# Designing a nanobody against a PqqD family protein from Chitinophagia

Target sequence: MIKYTPAFVDKLEDVLSESGYVVRYERGNFQSGWCLLEQRSVVVLNKFLNTEGRVNTLVDLIPQLNIEFDKLTLGSQKLYEFLSLNALKGAEEKDTTGKE

Starting nanobody, numbered sequentially along the chain: EVQLLESGGGLVQPGGSLRLSCAASGFTFSKDPMSWVRQAPGKGPEWVSGILGTDGSTYYADSVQGRFTISRDNSKNTLYLQMNSLRAEDTAVYYCARHPINSDGGPGLRNPYASRGQGTLVTVSS

This is the structural model for those sequences.
Amino acid sequence: MIKYTPAFVDKLEDVLSESGYVVRYERGNFQSGWCLLEQRSVVVLNKFLNTEGRVNTLVDLIPQLNIEFDKLTLGSQKLYEFLSLNALKGAEEKDTTGKE
Amino acid sequence: EVQLLESGGGLVQPGGSLRLSCAASGFTFSKDPMSWVRQAPGKGPEWVSGILGTDGSTYYADSVQGRFTISRDNSKNTLYLQMNSLRAEDTAVYYCARHPINSDGGPGLRNPYASRGQGTLVTVSS
Repeated sequence: MIKYTPAFVDKLEDVLSESGYVVRYERGNFQSGWCLLEQRSVVVLNKFLNTEGRVNTLVDLIPQLNIEFDKLTLGSQKLYEFLSLNALKGAEEKDTTGKE
Repeated sequence: EVQLLESGGGLVQPGGSLRLSCAASGFTFSKDPMSWVRQAPGKGPEWVSGILGTDGSTYYADSVQGRFTISRDNSKNTLYLQMNSLRAEDTAVYYCARHPINSDGGPGLRNPYASRGQGTLVTVSS
């Protein structure tokens, strides 16, 4: 389902905008290519990221955010659900916190 | 009170088949995506398969693609994993996991193992 195309970047950005986030691309020397400003619900991405970098950054970021699922369009709901599954796959590394 | 109860594990020879079940209660089962995760002895957890709540689309880890099939029966609040062509490497405790996406205003990403059952052991051995 992950596609490295500008159209897919648009779909990922739609999940954010439909949930009330403003997506902004800025120049600068950011780590990971994004910066979250929690006081203002703004997602800031490094302007120099190519399409693949934007997809990977957004795929990693969106599951970490508060997303208002019921406000999303049907297509964005499906994408967000997929991103939640994808985040679980990426969380395979975690043995140190045997939460009891 | 969320409960997930896995069953159907056992001892099977290579090439064999098993069907795992996960009985769910304490939440609206039909709305949430669900996953199967496994943990082999001495290894960390490995995501195996997932199914979306919205449209039932299914996804699989490369290691099981074409051999395993995830499904759900919303009328029985039950998640399934059909495992065919089993290999020794499939030996693990299998857990079902809930993705609680339908929470208003909650954190986006949760501890992926916070909502899972006790697991069911699958042993694939000659």

The structures and binding effects described here are inferred by computation, not observed in experiments.

## 1. H99M

What happens when methionine replaces H99 in the nanobody's CDR3?

H99M is a far poorer predicted binder, so the starting sequence remains the working design. Histidine hydrogen-bonds to target S84 and rests against S84, L85 and L88. Methionine lacks its ring and polar nitrogens, which may matter, but the mutant cannot be placed reliably enough to compare contacts.

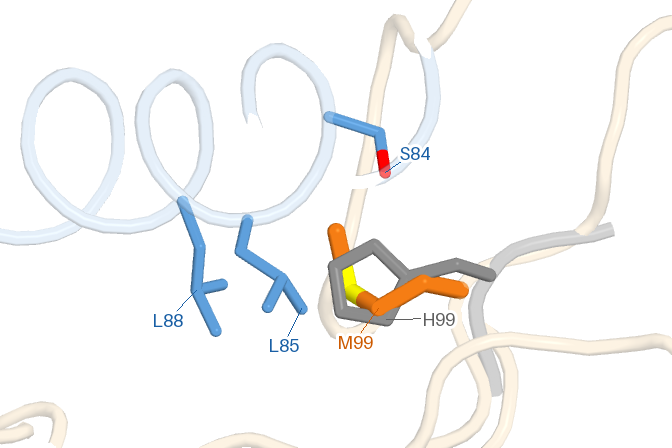
H99M is shown near target S84, L85 and L88, with the old side chain gray, the new one orange and target residues blue. Each close-up shows one of several predicted models, with close polar atoms joined by dashes; only those that persist from model to model count as bonds in the text.

## 2. Y59I

How does isoleucine compare with tyrosine at CDR2 position 59?

Y59I is a comparable predicted binder and is not kept. Both side chains meet target F82 and L85, suggesting that this hydrophobic contact does not require a ring. The nanobody shifts, however: its P33, L52 and T54 gain contacts, while its W47 and H99 lose hydrogen bonds. These changes may offset one another.

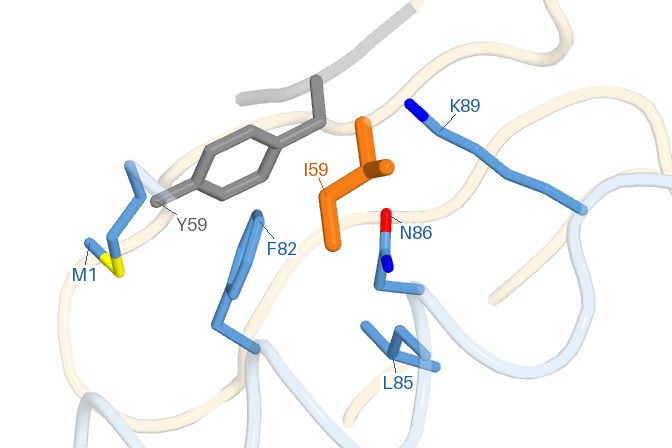
Y59I is shown with target residues including F82 and L85.

## 3. L52R and L109F

What follows from pairing L52R in CDR2 with L109F in CDR3?

The result is a much poorer predicted binder, and both mutations are dropped. L52 lies against target E81 and L85, while L109 contacts target P63 and shares a backbone hydrogen bond with it. The larger replacements might crowd these sites, but no dependable complex emerges, and neither mutation can be blamed alone.

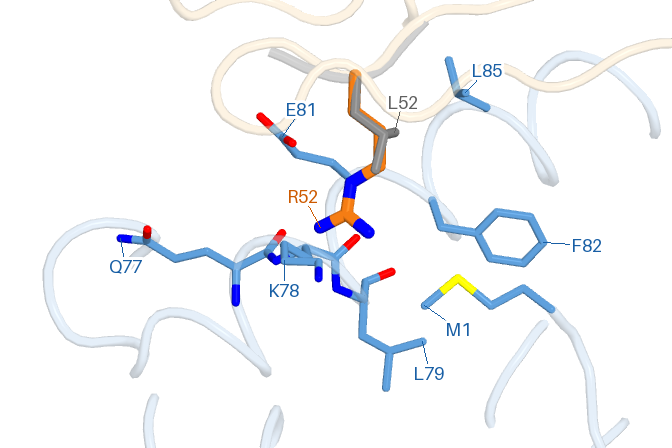
L52R is laid onto the earlier design's pose near target K78, E81, F82 and L85.

## 4. T54I

What does exchanging threonine for isoleucine do at CDR2 position 54?

T54I is a better predicted binder and becomes the working design. Threonine touches target L74 and K78 and hydrogen-bonds to E81 through both side chain and backbone. Isoleucine gives up the side-chain bond, keeps the rest and adds packing against target Q77 and E81.

Even polar residues such as glutamine and glutamate have carbon stretches that a hydrophobic group can cover. That broader packing plausibly outweighs the loss of the hydroxyl and of a backbone bond between binder G108 and target L65.

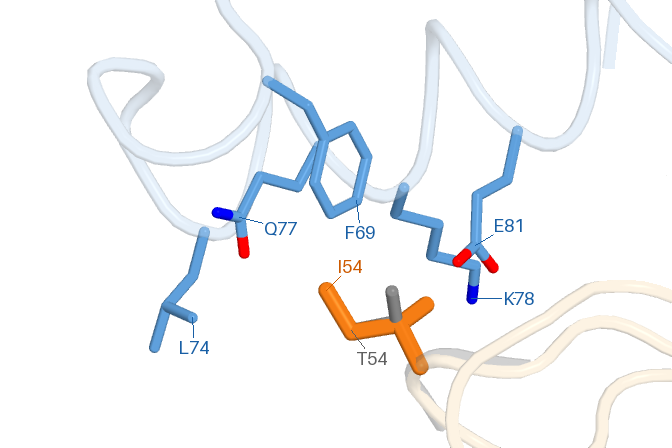
T54I is shown among target L74, Q77, K78 and E81.

## 5. P107Y

Does tyrosine in place of CDR3 proline 107 make a difference?

P107Y leaves predicted binding about the same and is not adopted. Proline sits against target N66, whereas tyrosine only grazes it. The aromatic ring apparently finds little to engage here.

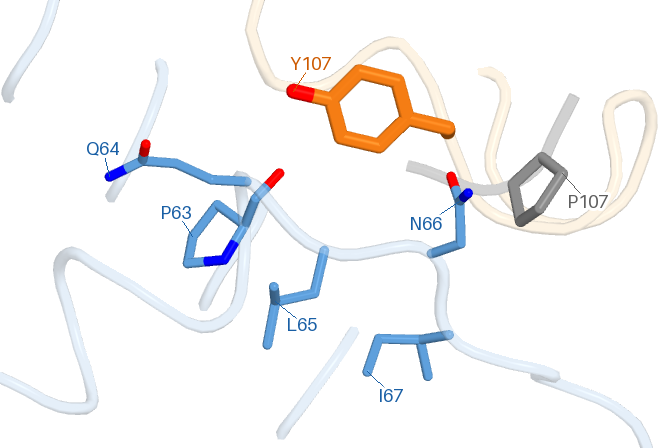
P107Y is shown beside the target stretch from P63 to I67.

## 6. D55E

How does the design respond to glutamate in place of CDR2 aspartate 55?

D55E makes a far poorer predicted binder and is discarded. Both acids contact target K78 and form a salt bridge with it. Nearby, binder L52 loses K78 and binder I54 gains target F69. The extra methylene may disturb the loop's fit, but these modest contact changes do not explain so large a drop.

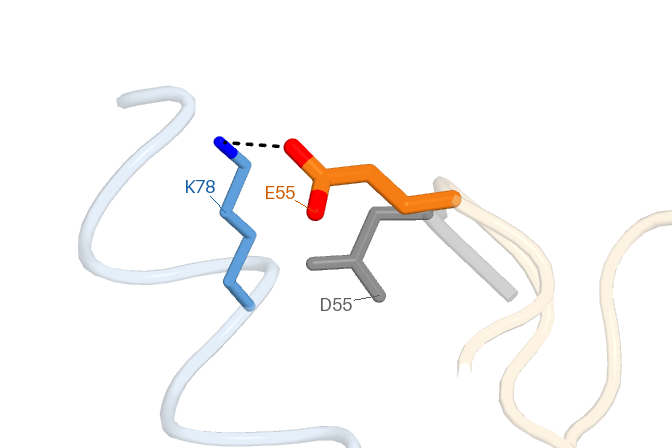
D55E is shown with target K78.

## 7. H99L and G108W

What is the effect of combining H99L and G108W in CDR3?

This pair gives a poorer predicted binder, so the working design stands. Leucine keeps histidine's contacts with target L85 and L88 but loses S84. Where glycine only skims target P63, tryptophan reaches S84 and hydrogen-bonds to Y80, and binder W47 gains packing against target E92. Added contacts thus need not improve a prediction, although the cost cannot be assigned to either mutation.

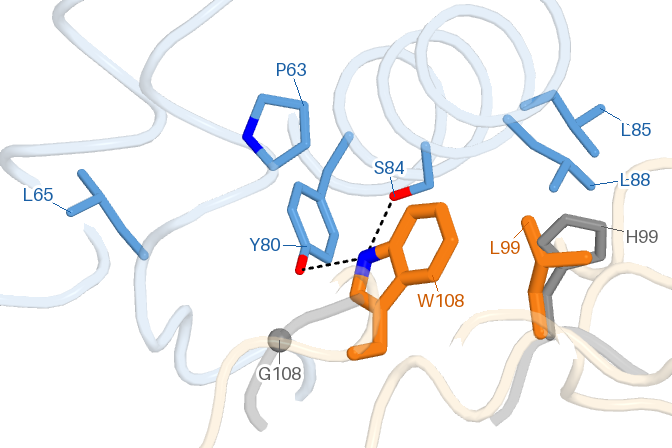
H99L and G108W are shown with target P63, Y80, S84, L85 and L88.

## 8. G50L and I54M

How does CDR2 fare with both G50L and I54M?

The design is a much poorer predicted binder and is set aside. G50 makes only a glancing contact with target L85, while I54 fits against target L74, Q77, K78 and E81. Leucine may lack room, or flexible methionine may fit less snugly than branched isoleucine. With no trustworthy placement of the mutant, both ideas remain guesses.

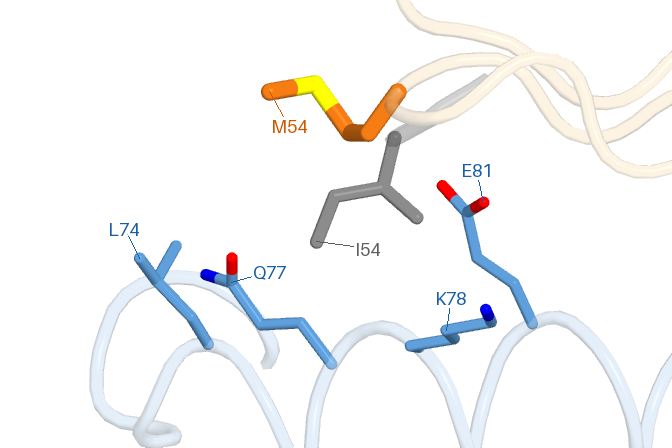
I54M is laid onto the earlier design's pose beside target L74, Q77, K78 and E81.

## 9. S35T and L52I

What comes of S35T in CDR1 together with L52I in CDR2?

A far poorer predicted binder results, and neither mutation is retained. S35 lies at the fringe of target L85 and L88, and L52 contacts target K78, E81 and L85. Both replacements branch next to the backbone, which could be awkward in a tight space. The mutant's binding arrangement is uncertain, so the cause is unresolved.

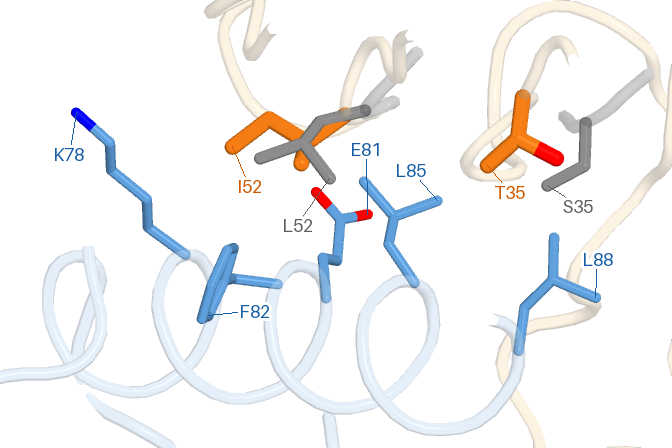
L52I and S35T are shown with target K78, E81, F82, L85 and L88.

## 10. G53A and P107R

How does G53A in CDR2 perform alongside P107R in CDR3?

Together they make a better predicted binder, and both enter the working design. Alanine preserves glycine's backbone hydrogen bond to target E81. Arginine trades proline's packing against target N66 for faint contact with N66 and Y80. Elsewhere, binder I101 gains target S84 and binder I54 loses target L74.

These contacts offer no clear explanation. Alanine might steady its loop, or arginine might contribute a useful charge, but neither is tested alone.

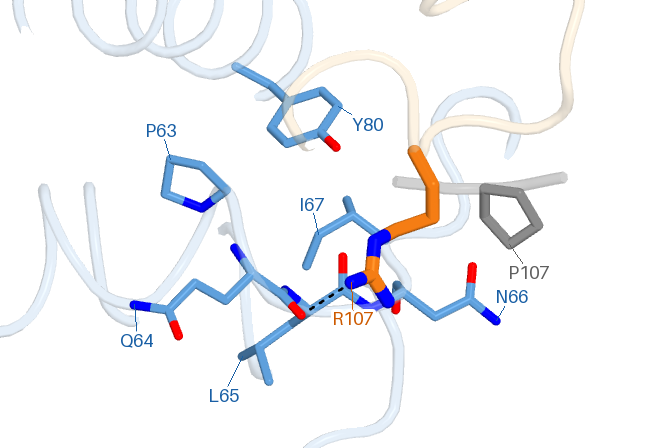
P107R is shown near target residues including N66 and Y80.

## 11. H99F

What happens when phenylalanine takes the place of histidine at CDR3 position 99?

H99F is a poorer predicted binder, so histidine stays. In the working design it hydrogen-bonds to the backbone of target S84 and contacts S84, L85 and L88. Phenylalanine retains only the packing against S84. Binder N102 also loses target F69, and binder L109 loses target Y80 and S84. Taken with the methionine and leucine designs, this suggests that hydrophobic bulk cannot reproduce histidine's mix of shape and polarity.

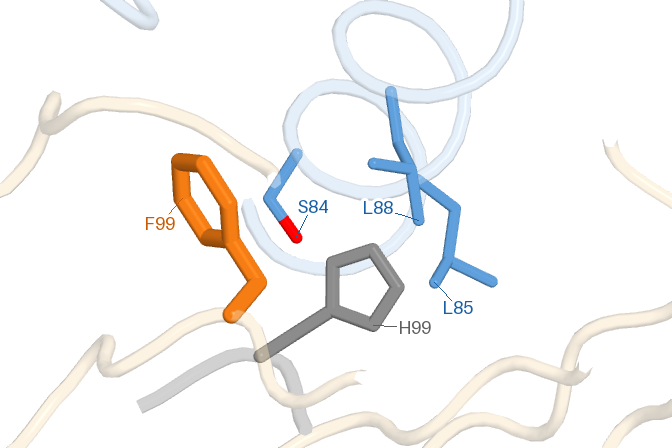
H99F is shown against target S84, L85 and L88.

## 12. N102R

How does arginine compare with asparagine at CDR3 position 102?

N102R yields a better predicted binder and is carried forward. Arginine maintains asparagine's contact with target F69 and adds a salt bridge to neighboring D70, although binder I101 loses target S84. A long carbon chain ending in a positive charge seems well suited to an aromatic residue beside an acidic one.

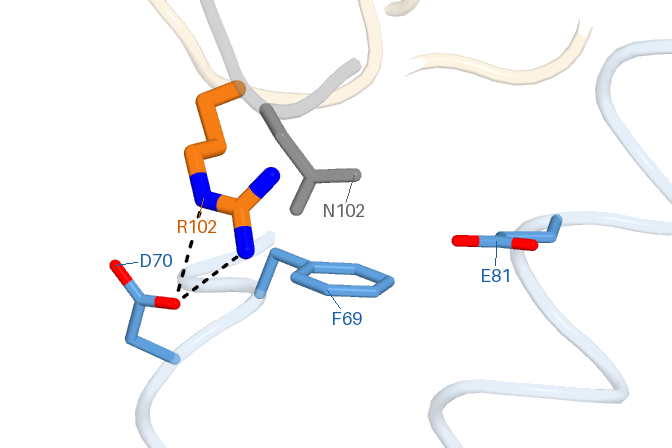
N102R is shown with target F69, D70 and E81.

## 13. I101L and G108A

What do I101L and G108A do when introduced together in CDR3?

They produce a poorer predicted binder and are left out. Leucine meets the same target residues as isoleucine: F69, Y80 and E81. G108 has by now regained its backbone hydrogen bond with target L65, whereas alanine makes no lasting target contact. Binder S57 also loses a hydrogen bond to target K78. The lost bonds may contribute, but the two mutations' effects cannot be separated.

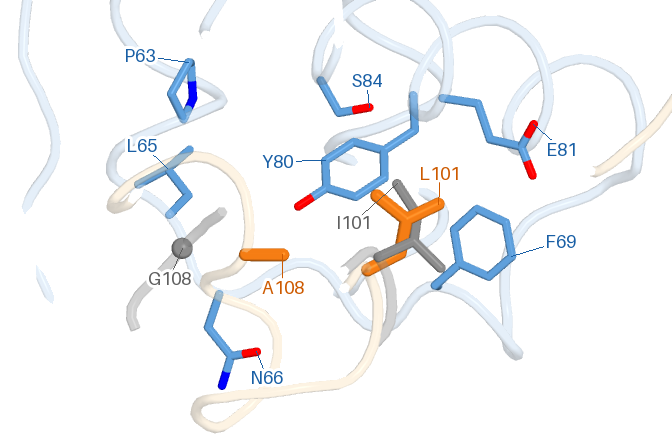
I101L and G108A are shown with target L65, F69, Y80 and E81.

## 14. S35Y

What is the result of replacing CDR1 serine 35 with tyrosine?

S35Y is a much poorer predicted binder and is rejected. Tyrosine presses against target L85 and L88, which serine scarcely reaches, and binder P33 also gains L85. However, binder Y59 loses L85, and framework W47 loses its backbone hydrogen bond to target E92. The large ring probably makes its contacts at the expense of its neighbors.

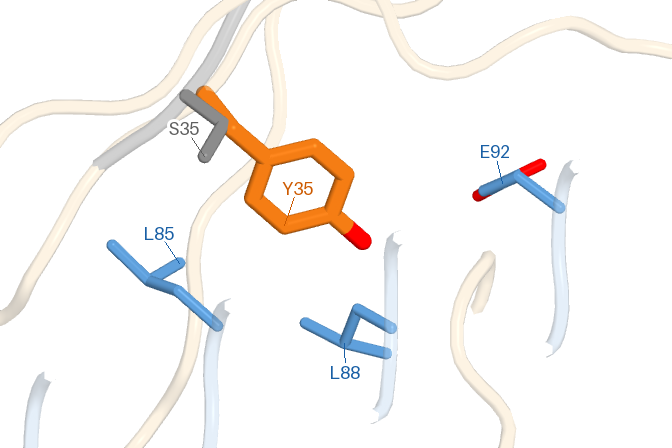
S35Y is shown beside target L85, L88 and E92.

## 15. P33L and L52N

How does the nanobody respond to P33L in CDR1 plus L52N in CDR2?

It becomes a far poorer predicted binder, so the working design is unchanged. P33 rests on target E81, and L52 spans target K78, E81 and L85. The pair removes proline's rigidity and puts a polar amide at a packing position. Either could be costly, but the modelled complex is too uncertain to tell.

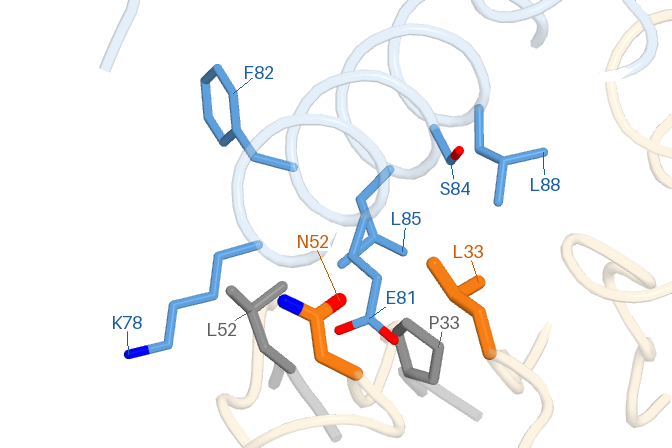
L52N and P33L are shown with target residues including K78, E81 and L85.

## 16. L109S

What changes when serine replaces leucine at CDR3 position 109?

L109S is a roughly equal predicted binder and is not taken up. Leucine contacts target P63, Y80 and S84 and shares a backbone hydrogen bond with P63, while serine has no persistent partner. The contacts do not explain why this costs so little; the position may contribute less than it appears to.

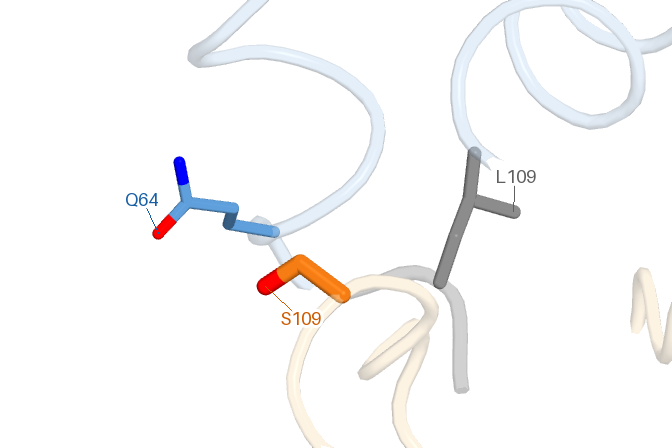
L109S is shown near target Q64, with the old binder laid onto the new pose.

## 17. I101R

How does arginine fare in place of CDR3 isoleucine 101?

I101R gives a poorer predicted binder and is not kept. Of isoleucine's target partners, F69, Y80 and E81, arginine holds only F69. Binder R102 loses both F69 and its salt bridge to target D70, and binder L109 loses Y80, though binder V37 gains target L88. A long, charged side chain seems to fit this largely aromatic patch badly and to unsettle the adjacent arginine.

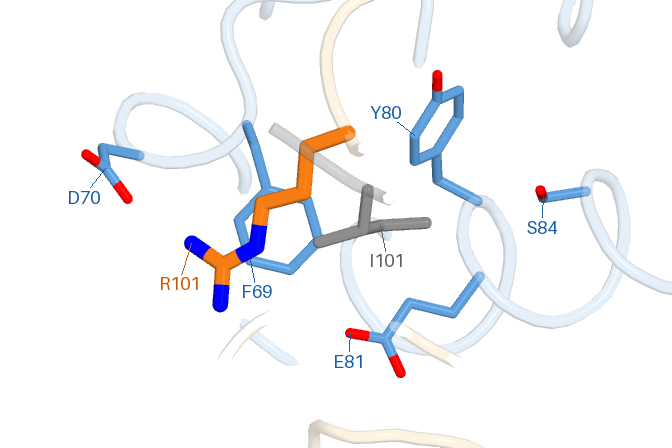
I101R is shown among target F69, D70, Y80 and E81.

## 18. I101Y and G108Y

What follows from placing tyrosines at CDR3 positions 101 and 108?

With I101Y and G108Y, the design is a far poorer predicted binder and is dropped. Y101 only brushes target Y80 and S84, giving up isoleucine's close fit against F69, Y80 and E81. Y108 touches target P63 but lacks glycine's backbone bond to L65, and binder L109 loses Y80 and S84. Bulk at either position, or both, may displace the loop.

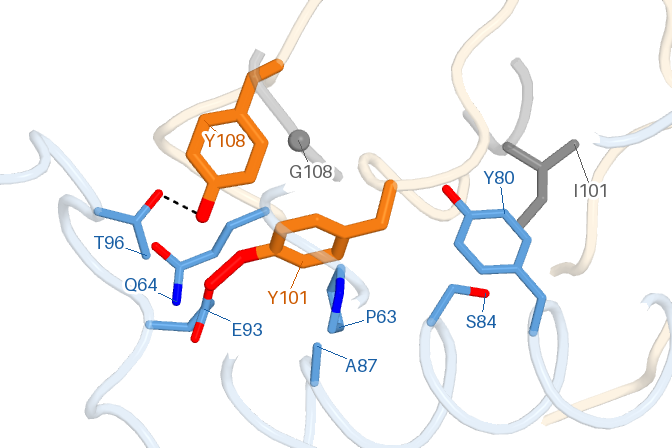
I101Y and G108Y are shown near target P63, Y80 and S84, with the old binder laid onto the new pose.

## 19. I101V

How does valine compare with isoleucine at CDR3 position 101?

I101V is a similar predicted binder, and isoleucine remains. Valine is one carbon smaller yet still contacts target F69, Y80 and E81. Both residues are hydrophobic and branch next to the backbone, which may be why either serves.

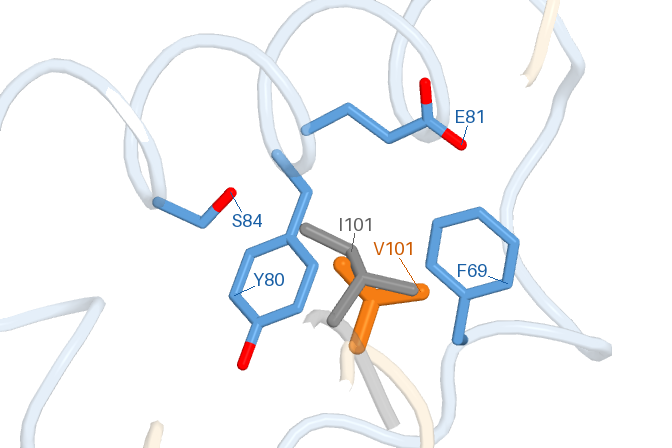
I101V is shown with target F69, Y80, E81 and S84.

## The final design and what the target favors

The best design overall carries G53A, T54I, N102R and P107R. It is a far better predicted binder than the starting nanobody, and its interface is modelled with confidence.

Final sequence: EVQLLESGGGLVQPGGSLRLSCAASGFTFSKDPMSWVRQAPGKGPEWVSGILAIDGSTYYADSVQGRFTISRDNSKNTLYLQMNSLRAEDTAVYYCARHPIRSDGGRGLRNPYASRGQGTLVTVSS

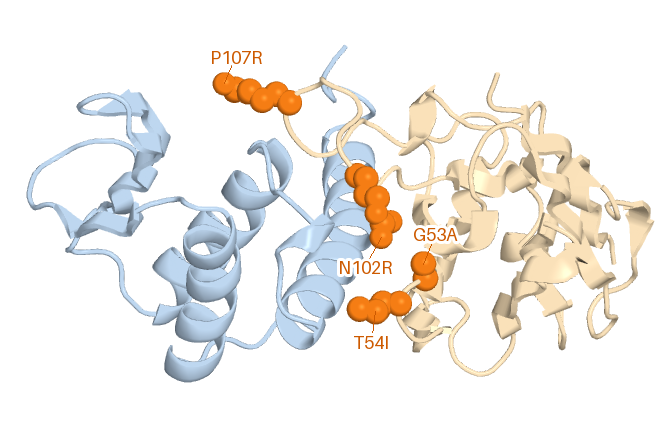
The final complex is shown with the target pale blue, the binder pale orange and the side chains of G53A, T54I, N102R and P107R as orange spheres.

In CDR2, the predictions favor hydrophobic packing along the target helix around K78 and E81, supported by polar contacts. Binder L52 and I54 supply the packing, the backbones of A53 and I54 bond to target E81, and D55 and S57 engage target K78. Position 55 prefers aspartate to glutamate, while position 59 accepts tyrosine or isoleucine against target F82 and L85.

In CDR3, they favor histidine at 99 against target S84, L85 and L88, isoleucine or valine at 101 against target F69, Y80 and E81, and arginine at 102 beside target F69 and D70. Binder positions 107 and 109 appear more tolerant, and A53 and R107 are supported only as a pair.

The predictions argue against hydrophobic replacements for binder H99, arginine at 101, and bulk at 35 that may disturb framework W47 near target L88, K89 and E92. Keeping binder P33, G50, L52 and G108 is also the cautious choice: every design that changes them is a poorer predicted binder, although each is changed only alongside another mutation.